# An antibody Fv against a Stappiaceae cytoplasmic protein

A tyrosine lodged between two closely spaced cysteines is the landmark of this site, on a cytoplasmic protein from Stappiaceae. Around it lie a second cysteine-bearing loop, several acidic residues and a helix rich in basic ones.

Target sequence: MNPDAVVAAHKLSTRQRQRYQNDTQVGCFYCEAVFLAKEIEEWCNEIGEREVTAMCPRCGIDSVISIQEVAELGVSGEEFPKLLKAMSRRWFRQ

Starting Fv: VH: EVKLEESGGGLVQPGGSMKLSCAASGFTLPKKPMDWVRQSPEKGLEWVAEIFTEDRNYATNYAESVKGRFTISRDDSRSVVYLQMNNLKPEDTGIYYCTGRIHHYWGQGTTLTVSS VL: DIVLTQSPASLAVSLGQRATISCRASESLTMSYSHKLNWFQQKAGQPPKFLIYAAGNYRSGVPARFSGSGSGTDFSLIIHPVEEDDTAVYFCQQRLKKPRTFGGGTKLEIK

In silico complex, binder last:
């Protein structure tokens, strides 16, 4: 997995509410679950912005990224699970 | 409503064993990672162990202070999480909480006392 | 492990006044424009209760008088105005790295 993509994709895990549609395909890089954005039940605050960052509906961590957005970093849909695993190791030291 | 209820605590001598249970209701346990966190006057709140879901092959992680002595497990058909604690030490004394969704849900706790 | 240091260990605040509780981290908790810190409230005889995501404003179901501020390694929980029901111990927790760690707590009393 390209190490630059692992770092860059983390920036996509905040303030994503207005960028997501209900059918946006997303995944969590803490627990590595994949689901649709409509399954997101809770959005946490950031400084100066209310309810803008996605919380994973499985584990509750604010570590959600979308397949569509990481494609702009050169990560294919088939590579998405590998990206989640690499990010989980990089950011959560599993 | 999410409810977590721990049981199985009590008094045990150093070197002994104890098994804690956490009954969960009000959410889909098979799809949720679960944790144990303990609290003592001397060390405050300490994460103890976590267990992931079936699609993660029930992967587990442990705090260094309990690794090799404690085993977290789950029975999704009964909606229960367990903590088997072996070779208990006085420093394991505390209130043990079952938690979910990265400490958004907490049970009432069950007290473990490890003393001669 | 990330160490969280809270100060003061305890404080007494008059009803209706402002309480400020500090949490300092051994390394930055700010990543990708997000502050990976939580606050919890624990009343006597009860388990901790989640209070605030990140070092931002309140979440749904938490009174607006609770707010968070800070960035990097320095964070504060602010309670204004304090009420009788706010007597509790308050903990910070980091969610940046494993193991997730907690501060030692700050006891708030209402004079």
């Amino acid at each position: 997995m390209n190490p630059d993509a692992v770092v860059a994709a983390h920036k996509l895990s905040t303030r994503q509410r207005q960028r997501y549609q209900n059918d946006t395909q997303v995944g969590c890089f803490y627990c590595e679950a994949v689901f649709l954005a409509k399954e997101i039940e809770e959005w946490c605050n950031e400084i100066g912005e209310r309810e803008v960052t996605a919380m994973c509906p499985r584990c509750g961590i604010d570590s959600v990224i979308s397949i569509q957005e990481v494609a702009e970093l050169g990560v294919s849909g088939e590579e998405f699970p590998k990206l989640l695993k690499a990010m989980s190791r990089r950011w959560f030291r599993q | 409503e999410v409810k977590l209820e721990e049981s199985g605590g009590g008094l045990v001598q150093p070197g002994g064993s104890m098994k804690l249970s956490c009954a969960a209701s009000g959410f889909t346990l098979p799809k949720k990672p679960m944790d144990w966190v303990r609290q003592s006057p001397e060390k405050g709140l300490e994460w103890v162990a976590e267990i992931f879901t079936e699609d993660r092959n029930y992967a587990t992680n442990y705090a260094e202070s309990v690794k090799g002595r404690f085993t977290i497990s789950r029975d999704d058909s009964r909606s229960v999480v367990y903590l088997q604690m072996n070779n208990l030490k006085p420093e394991d004394t505390g209130i043990y909480y079952c938690t979910g969704r990265i400490h958004h849900y907490w049970g009432q706790g069950t007290t473990l006392t490890v003393s001669s | 492990d990330i160490v969280l240091t809270q100060s003061p260990a305890s404080l007494a605040v008059s009803l209706g006044q402002r309480a400020t509780i500090s949490c300092r981290a051994s390394e930055s908790l700010t990543m990708s424009y997000s502050h990976k810190l939580n606050w919890f409230q624990q009343k006597a005889g009860q388990p901790p209760k989640f209070l605030i995501y990140a070092a931002g404003n309140y979440r749904s179901g938490v009174p607006a008088r609770f707010s968070g501020s800070g960035s990097g390694t320095d964070f504060s929980l602010i309670i204004h105005p304090v009420e009788e029901d706010d007597t509790a111990v308050y903990f910070c927790q980091q969610r940046l790295k494993k193991p997730r760690t907690f501060g030692g707590g700050t006891k708030l009393e209402i004079k």

Every structure and binding outcome here comes from a model, and none is measured. Each variant is built on, and compared with, the best design so far, called the template. Numbering runs sequentially along each chain rather than by an antibody scheme. Binder residues are marked VH or VL, and unmarked residues belong to the target.

## The CDR3 loops and their neighbours

The first variant has arginine in place of VL Ser32 (CDR1) and isoleucine in place of VL Lys98 (CDR3). Predicted affinity falls. In the template, the serine hydrogen-bonds to His10 and lies against Lys11, while the lysine hydrogen-bonds to Tyr30. The variant has no reliable pose, but arginine may be unwelcome beside Lys11, and isoleucine's side chain cannot hydrogen-bond.

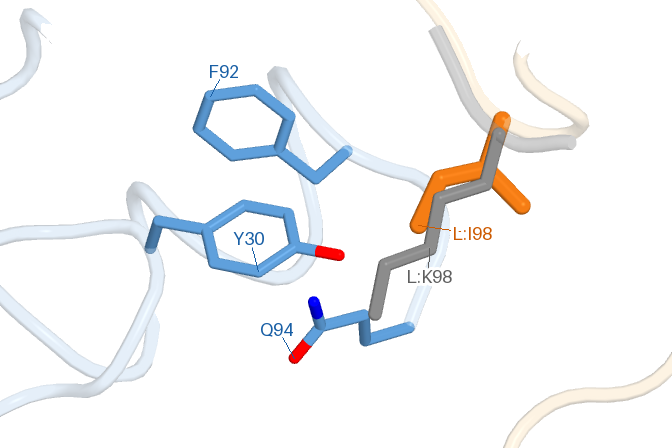
Isoleucine in place of VL Lys98 near Tyr30, Phe92 and Gln94, with the old side chain gray, the new one orange and target residues blue. In every panel, a dashed line is a polar contact in that particular model; the discussion ignores those that don't recur across predictions.

With threonine in place of VH Ile102 (CDR3) and phenylalanine in place of VL Tyr53 (framework), computed binding drops steeply. The swaps shrink a nonpolar contact with Cys59 and Ile61 and remove the hydroxyl that bonds to Glu42. Either could matter, and the model cannot place this variant with confidence.

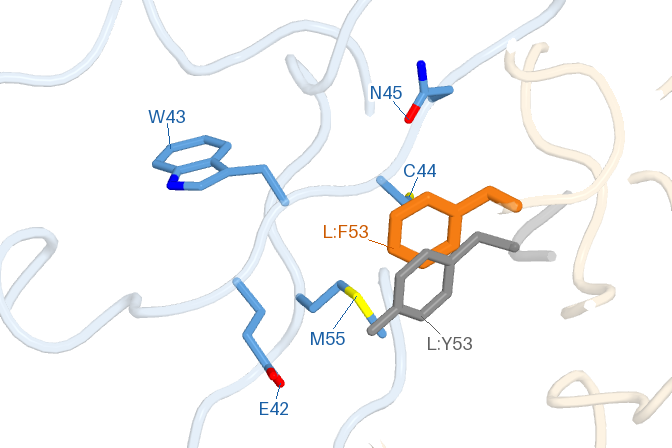
Phenylalanine in place of VL Tyr53, near Glu42, Cys44 and Met55.

Asparagine in place of VH Arg101 and proline in place of VL Arg100, both in CDR3, are predicted to be very damaging. The first arginine normally forms a salt bridge with Glu42, and the second hydrogen-bonds to Tyr30. No dependable pose emerges, though proline could also distort its loop.

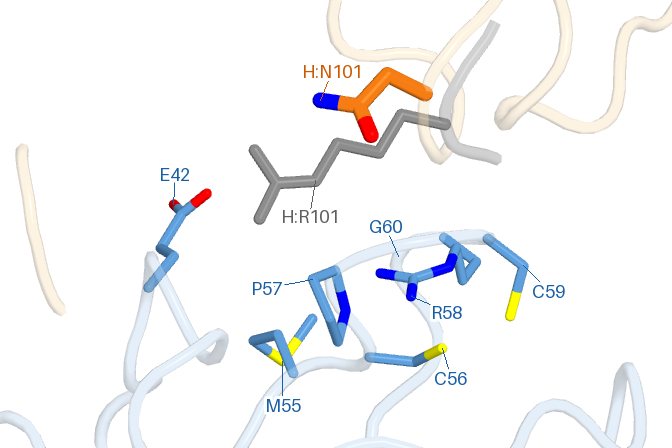
Asparagine in place of VH Arg101, overlaid on the template's pose near Glu42 and Met55 to Gly60.

Serine in place of VH Arg101, with isoleucine in place of VL Arg95 (CDR3), is predicted to be tolerated. Salt bridges to Glu42 and Asp62 disappear and the pose shifts. The serine now bonds to the Arg58 backbone and touches Cys59, while the isoleucine meets Ile61. These contacts may offset the losses, but the template stays.

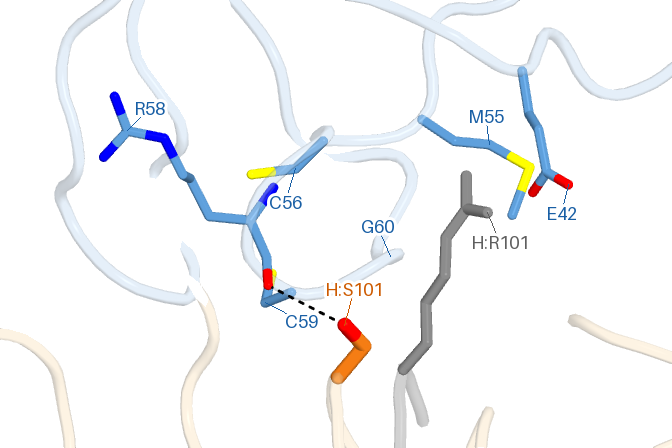
Serine in place of VH Arg101, near Glu42, Arg58 and Cys59.

Predicted affinity is lower with glycine in place of VH Arg101 and isoleucine in place of VL Leu96 (CDR3). Glycine offers neither arginine's salt bridge nor serine's hydroxyl, and the leucine only grazes Trp91 and Phe92 in the template. With the new pose uncertain, the cause remains open.

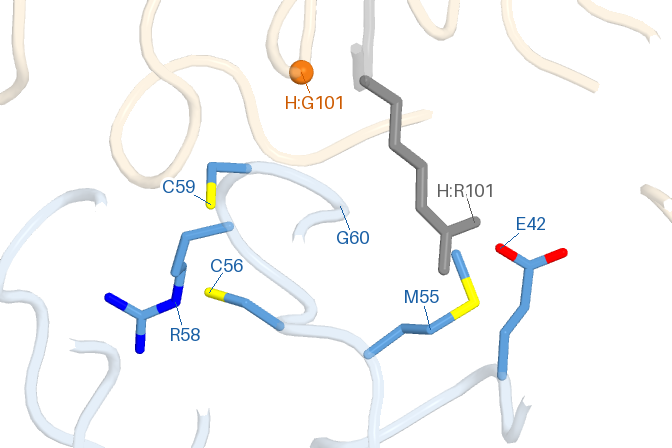
Glycine in place of VH Arg101, near Glu42, Arg58 and Cys59.

## The basic helix, Tyr30 and the acidic patch

Aspartate in place of VL Ser32 and glycine in place of VL Tyr33, both in CDR1, make computed binding go up. The aspartate keeps the hydrogen bond to His10 and adds a salt bridge to Lys11, a plausible source of the gain. The glycine preserves the bond to Arg15, which needs only backbone. This variant becomes the template.

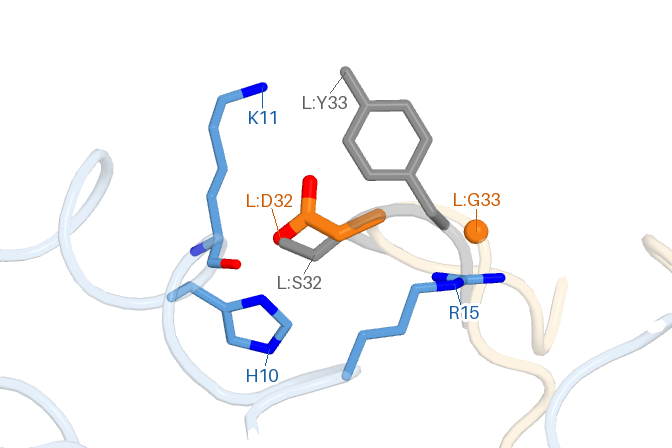
Aspartate and glycine in place of VL Ser32 and VL Tyr33, beside His10, Lys11 and Arg15.

When lysine stands in place of VH Glu50 and arginine in place of VL Gly56, both in CDR2, predicted affinity falls sharply. The glutamate accepts a hydrogen bond from Tyr30, which lysine cannot do. The glycine has no stable target contact, and the variant's pose is too uncertain to show what arginine does there.

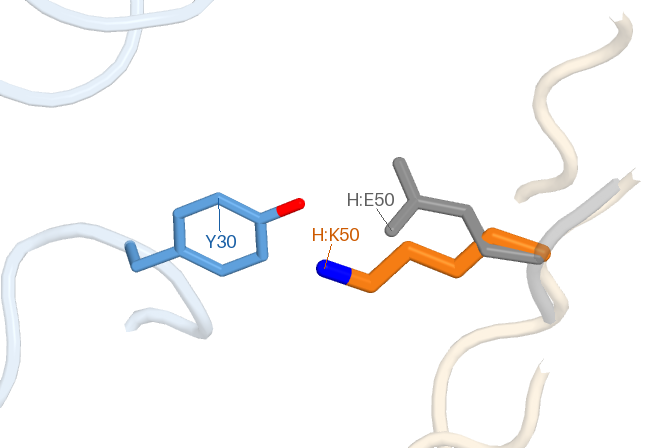
Lysine in place of VH Glu50, overlaid on the template's pose beside Tyr30.

Lysines in place of VH Arg101 and VH His104, both in CDR3, are predicted to be advantageous. VH Lys104 takes over the Glu42 salt bridge from a position that previously just brushed it. VH Lys101 pairs with Glu41 and lies along Pro57, Cys59 and Gly60. Each glutamate now has a CDR3 partner, which may explain the gain, and both swaps are carried forward.

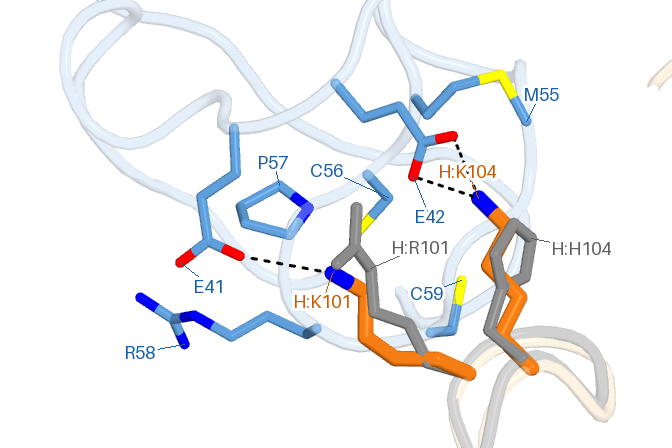
Lysines in place of VH Arg101 and VH His104, near Glu41, Glu42, Pro57 and Cys59.

Computed binding goes far down with asparagine in place of VL Lys36 (CDR1) and phenylalanine in place of VL Leu96. The short, neutral amide loses the salt bridge to Asp62, and the ring gains no real hold on Trp91 or Phe92. VL Asp32 also loses its bonds to His10 and Lys11, suggesting a disturbance along CDR1.

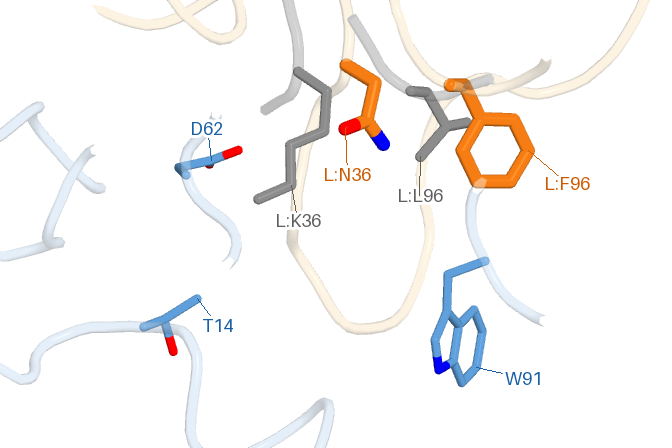
Asparagine in place of VL Lys36 and phenylalanine in place of VL Leu96, near Thr14, Asp62 and Trp91.

Asparagines in place of VL Arg95 and VL Arg100 lower predicted affinity greatly. The salt bridge to Asp62 and the hydrogen bond to Tyr30 both vanish, probably because asparagine lacks the charge and reach. Unlike the earlier isoleucine at VL 95, it picks up no packing against Ile61.

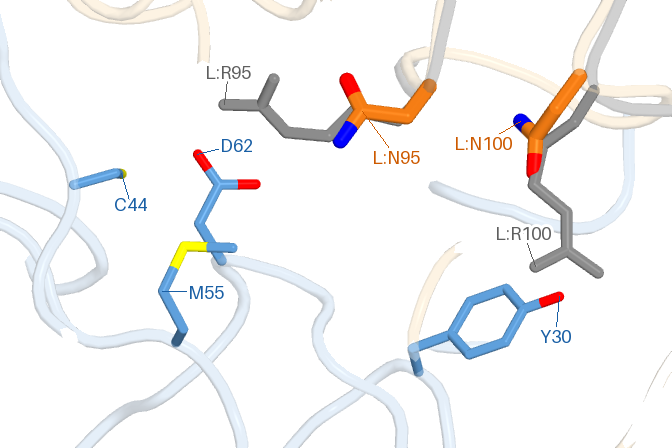
Asparagines in place of VL Arg95 and VL Arg100, near Tyr30 and Asp62.

## The VH loops around Glu32 and Arg58

For leucine in place of VH Arg56 (CDR2) and tyrosine in place of VL Arg100, predicted affinity is much lower. Leucine still touches Glu32 but forfeits the salt bridge to it and the bond to the Cys31 backbone. Tyrosine rests against Tyr30 and Ile61 without arginine's hydrogen bond. Packing seems a poor substitute for these polar links.

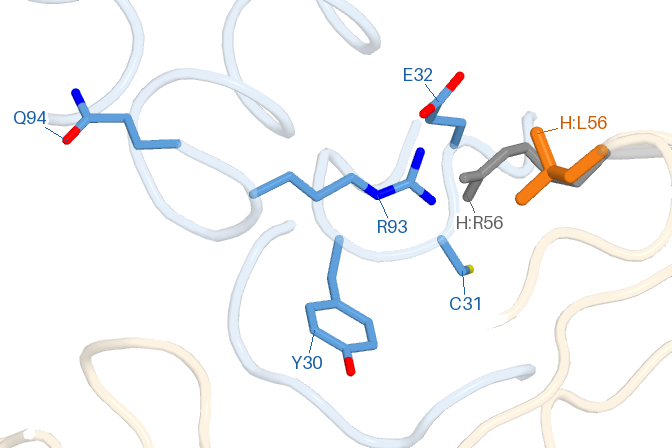
Leucine in place of VH Arg56, near Tyr30, Cys31 and Glu32.

With glutamate in place of VH Lys31 (CDR1) and proline in place of VH Asp55 (CDR2), predicted affinity rises. A like-charge clash with Arg58 becomes a salt bridge, although the glutamate is near Glu39. Proline nestles against Glu32 and Ala33, where aspartate made no lasting contact, and VH Arg56 now bonds to the Tyr30 backbone. Either swap could contribute, and both enter the template.

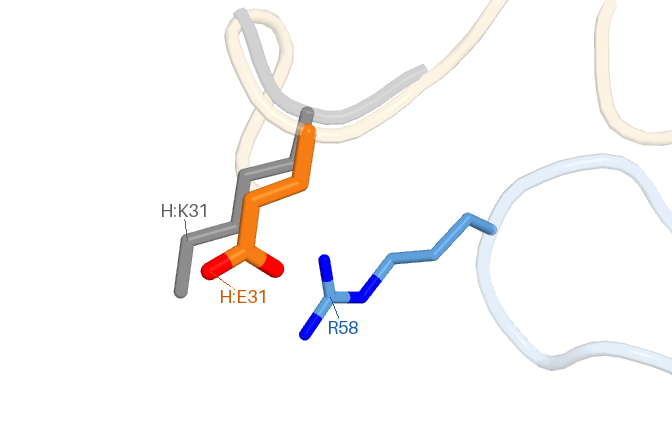
Glutamate in place of VH Lys31, beside Arg58.

## The two CDR1 loops

Tyrosine in place of VH Lys32, together with arginine in place of VL Asp32, is predicted to be damaging. Tyrosine leans on Arg58 as lysine does. Arginine keeps the His10 hydrogen bond but gives up the Lys11 salt bridge, the more visible cost.

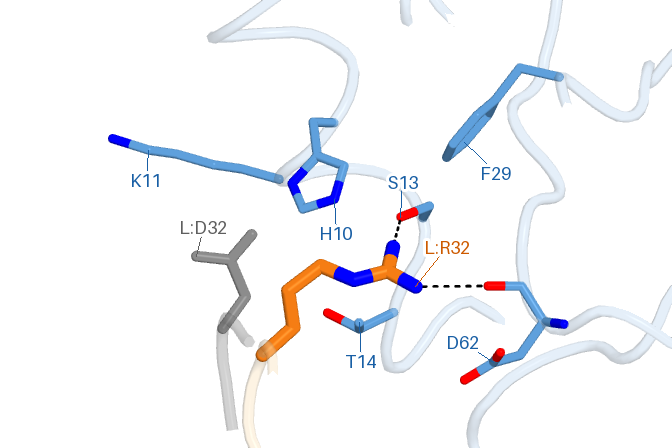
Arginine in place of VL Asp32, near His10, Lys11 and Asp62.

Leucine in place of VH Pro33, again with arginine in place of VL Asp32, brings computed binding down. Leucine contacts Tyr30 and Cys59 and makes a backbone hydrogen bond with Arg58. The arginine, however, puts positive charge next to Lys11, which may outweigh anything leucine adds.

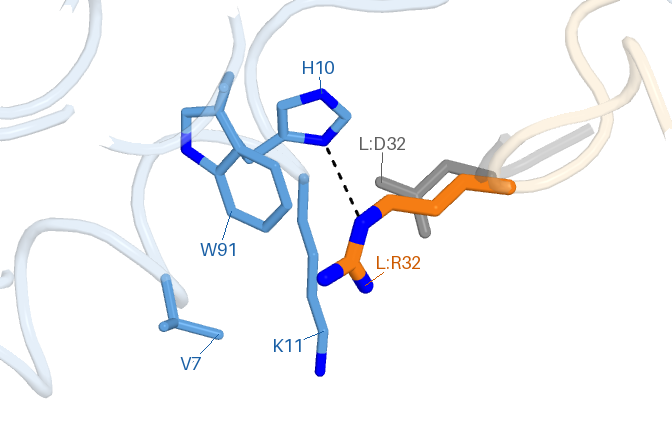
Arginine in place of VL Asp32, near Val7, His10, Lys11 and Trp91.

Predicted affinity falls with tyrosine in place of VH Lys32 and valine in place of VL Ser34. Tyrosine again keeps the Arg58 contact. Valine has no hydroxyl to continue serine's hydrogen bonds to Glu46 and Asp62, and the nearby salt bridge from VL Asp32 to Lys11 also lapses. This acidic spot appears to suit a small donor.

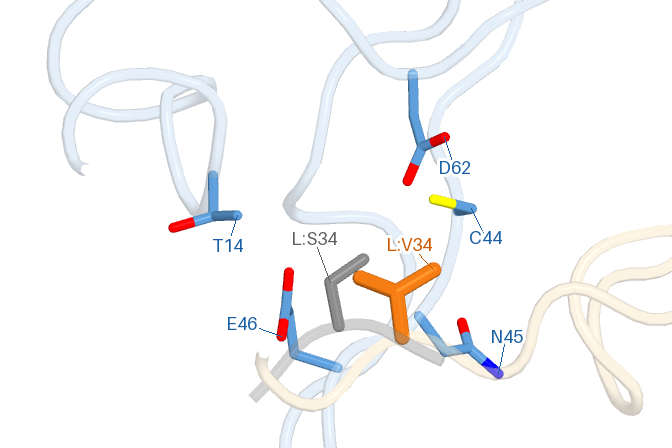
Valine in place of VL Ser34, near Cys44, Asn45, Glu46 and Asp62.

## VH CDR2 and the VL contacts

Histidine in place of VH Phe52 (CDR2) and arginine in place of VL Asp32 lead to a large drop in computed binding. The pose shifts, with histidine leaving Tyr30 and Cys31 for Glu41, and arginine pairing with Asp62. VL Met31 loses Trp91, and VL Ser34 loses its bond to Asp62. The new polar contacts apparently do not repay these losses.

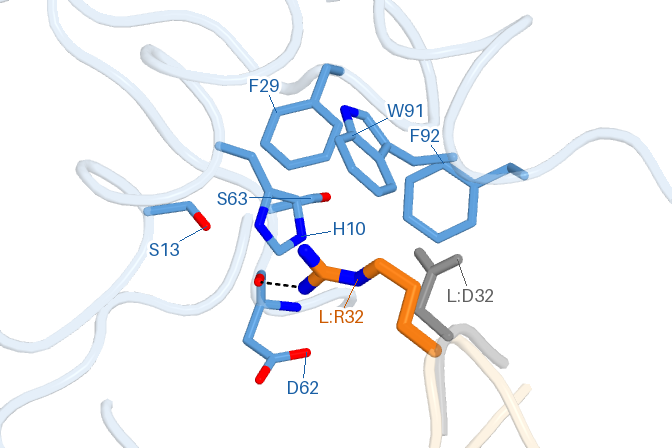
Arginine in place of VL Asp32 near His10 and Asp62, with the template overlaid on the new pose.

With tyrosine in place of VH Phe52 and isoleucine in place of VL Arg100, predicted affinity is lower. The ring stays against Tyr30 and Cys31, while isoleucine hardly reaches Tyr30. The missing hydrogen bond is the likelier cause, although VL Arg100 is never swapped alone.

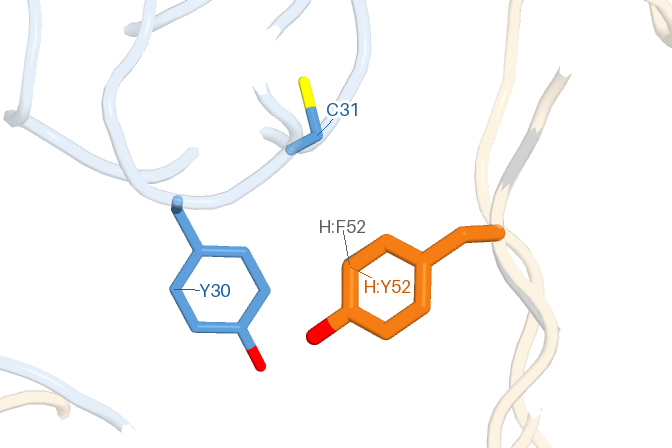
Tyrosine in place of VH Phe52, beside Tyr30 and Cys31.

Methionine in place of VH Pro55 and serine in place of VL Met31 (CDR1) are predicted to be strongly damaging. The new methionine still covers Glu32 and Ala33, but VH Arg56 loses its bond to the Tyr30 backbone. Serine is too small to keep the packing against His10 and Trp91. Lost nonpolar contact and a looser VH CDR2 could both contribute.

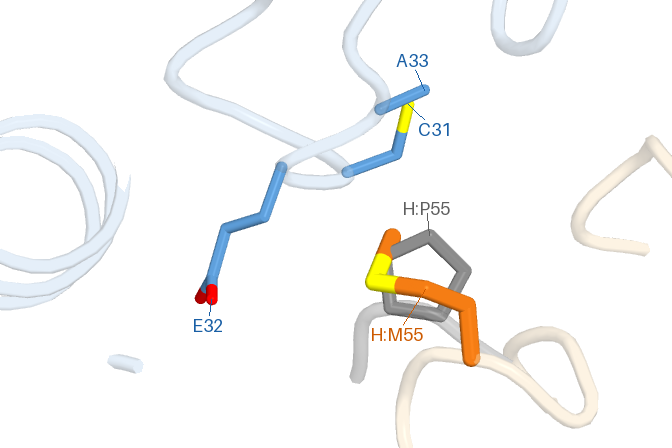
Methionine in place of VH Pro55, near Cys31, Glu32 and Ala33.

## What the target wants

The best design carries VH Glu31, VH Pro55, VH Lys101, VH Lys104, VL Asp32 and VL Gly33. Its predicted affinity is far higher than that of the starting Fv, and its interface is modelled with confidence.

Final Fv: VH: EVKLEESGGGLVQPGGSMKLSCAASGFTLPEKPMDWVRQSPEKGLEWVAEIFTEPRNYATNYAESVKGRFTISRDDSRSVVYLQMNNLKPEDTGIYYCTGKIHKYWGQGTTLTVSS VL: DIVLTQSPASLAVSLGQRATISCRASESLTMDGSHKLNWFQQKAGQPPKFLIYAAGNYRSGVPARFSGSGSGTDFSLIIHPVEEDDTAVYFCQQRLKKPRTFGGGTKLEIK

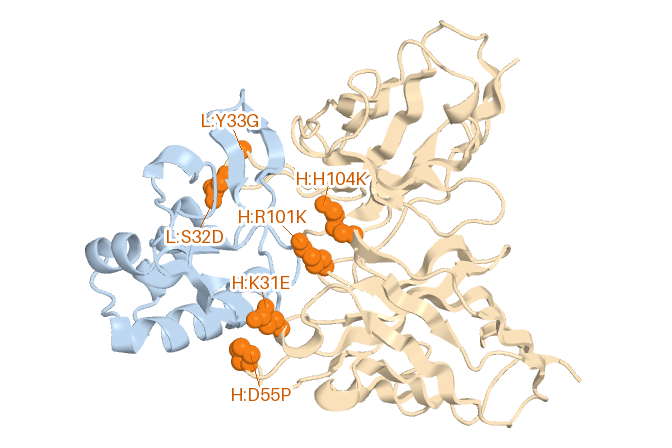
The final complex, with the target pale blue, the binder pale orange and side chains that differ from the start as orange spheres.

The predictions favor matching charges patch by patch. Acidic side chains suit VH 31, facing Arg58, and VL 32, facing Lys11. Basic ones suit VH 101 and VH 104 at Glu41 and Glu42, VH 56 at Glu32, and VL 36 and VL 95 at Asp62, although isoleucine at VL 95 is tolerated in one shifted pose.

Around Tyr30, they favor hydrogen bonds from VH Glu50 and VL Arg100, with the ring of VH Phe52 alongside. The hydroxyls of VL Ser34 and VL Tyr53 serve nearby carboxylates. Nonpolar contact comes from VL Met31 at His10 and Trp91, VH Ile102 at Ile61, and VH Pro55 at Glu32 and Ala33.

Because swaps come in pairs, each preference is an inference. With that limit, the predictions argue against arginine at VL 32, against shrinking the nonpolar contacts, and against giving up the hydrogen bonds to Tyr30 or leaving a salt bridge unreplaced.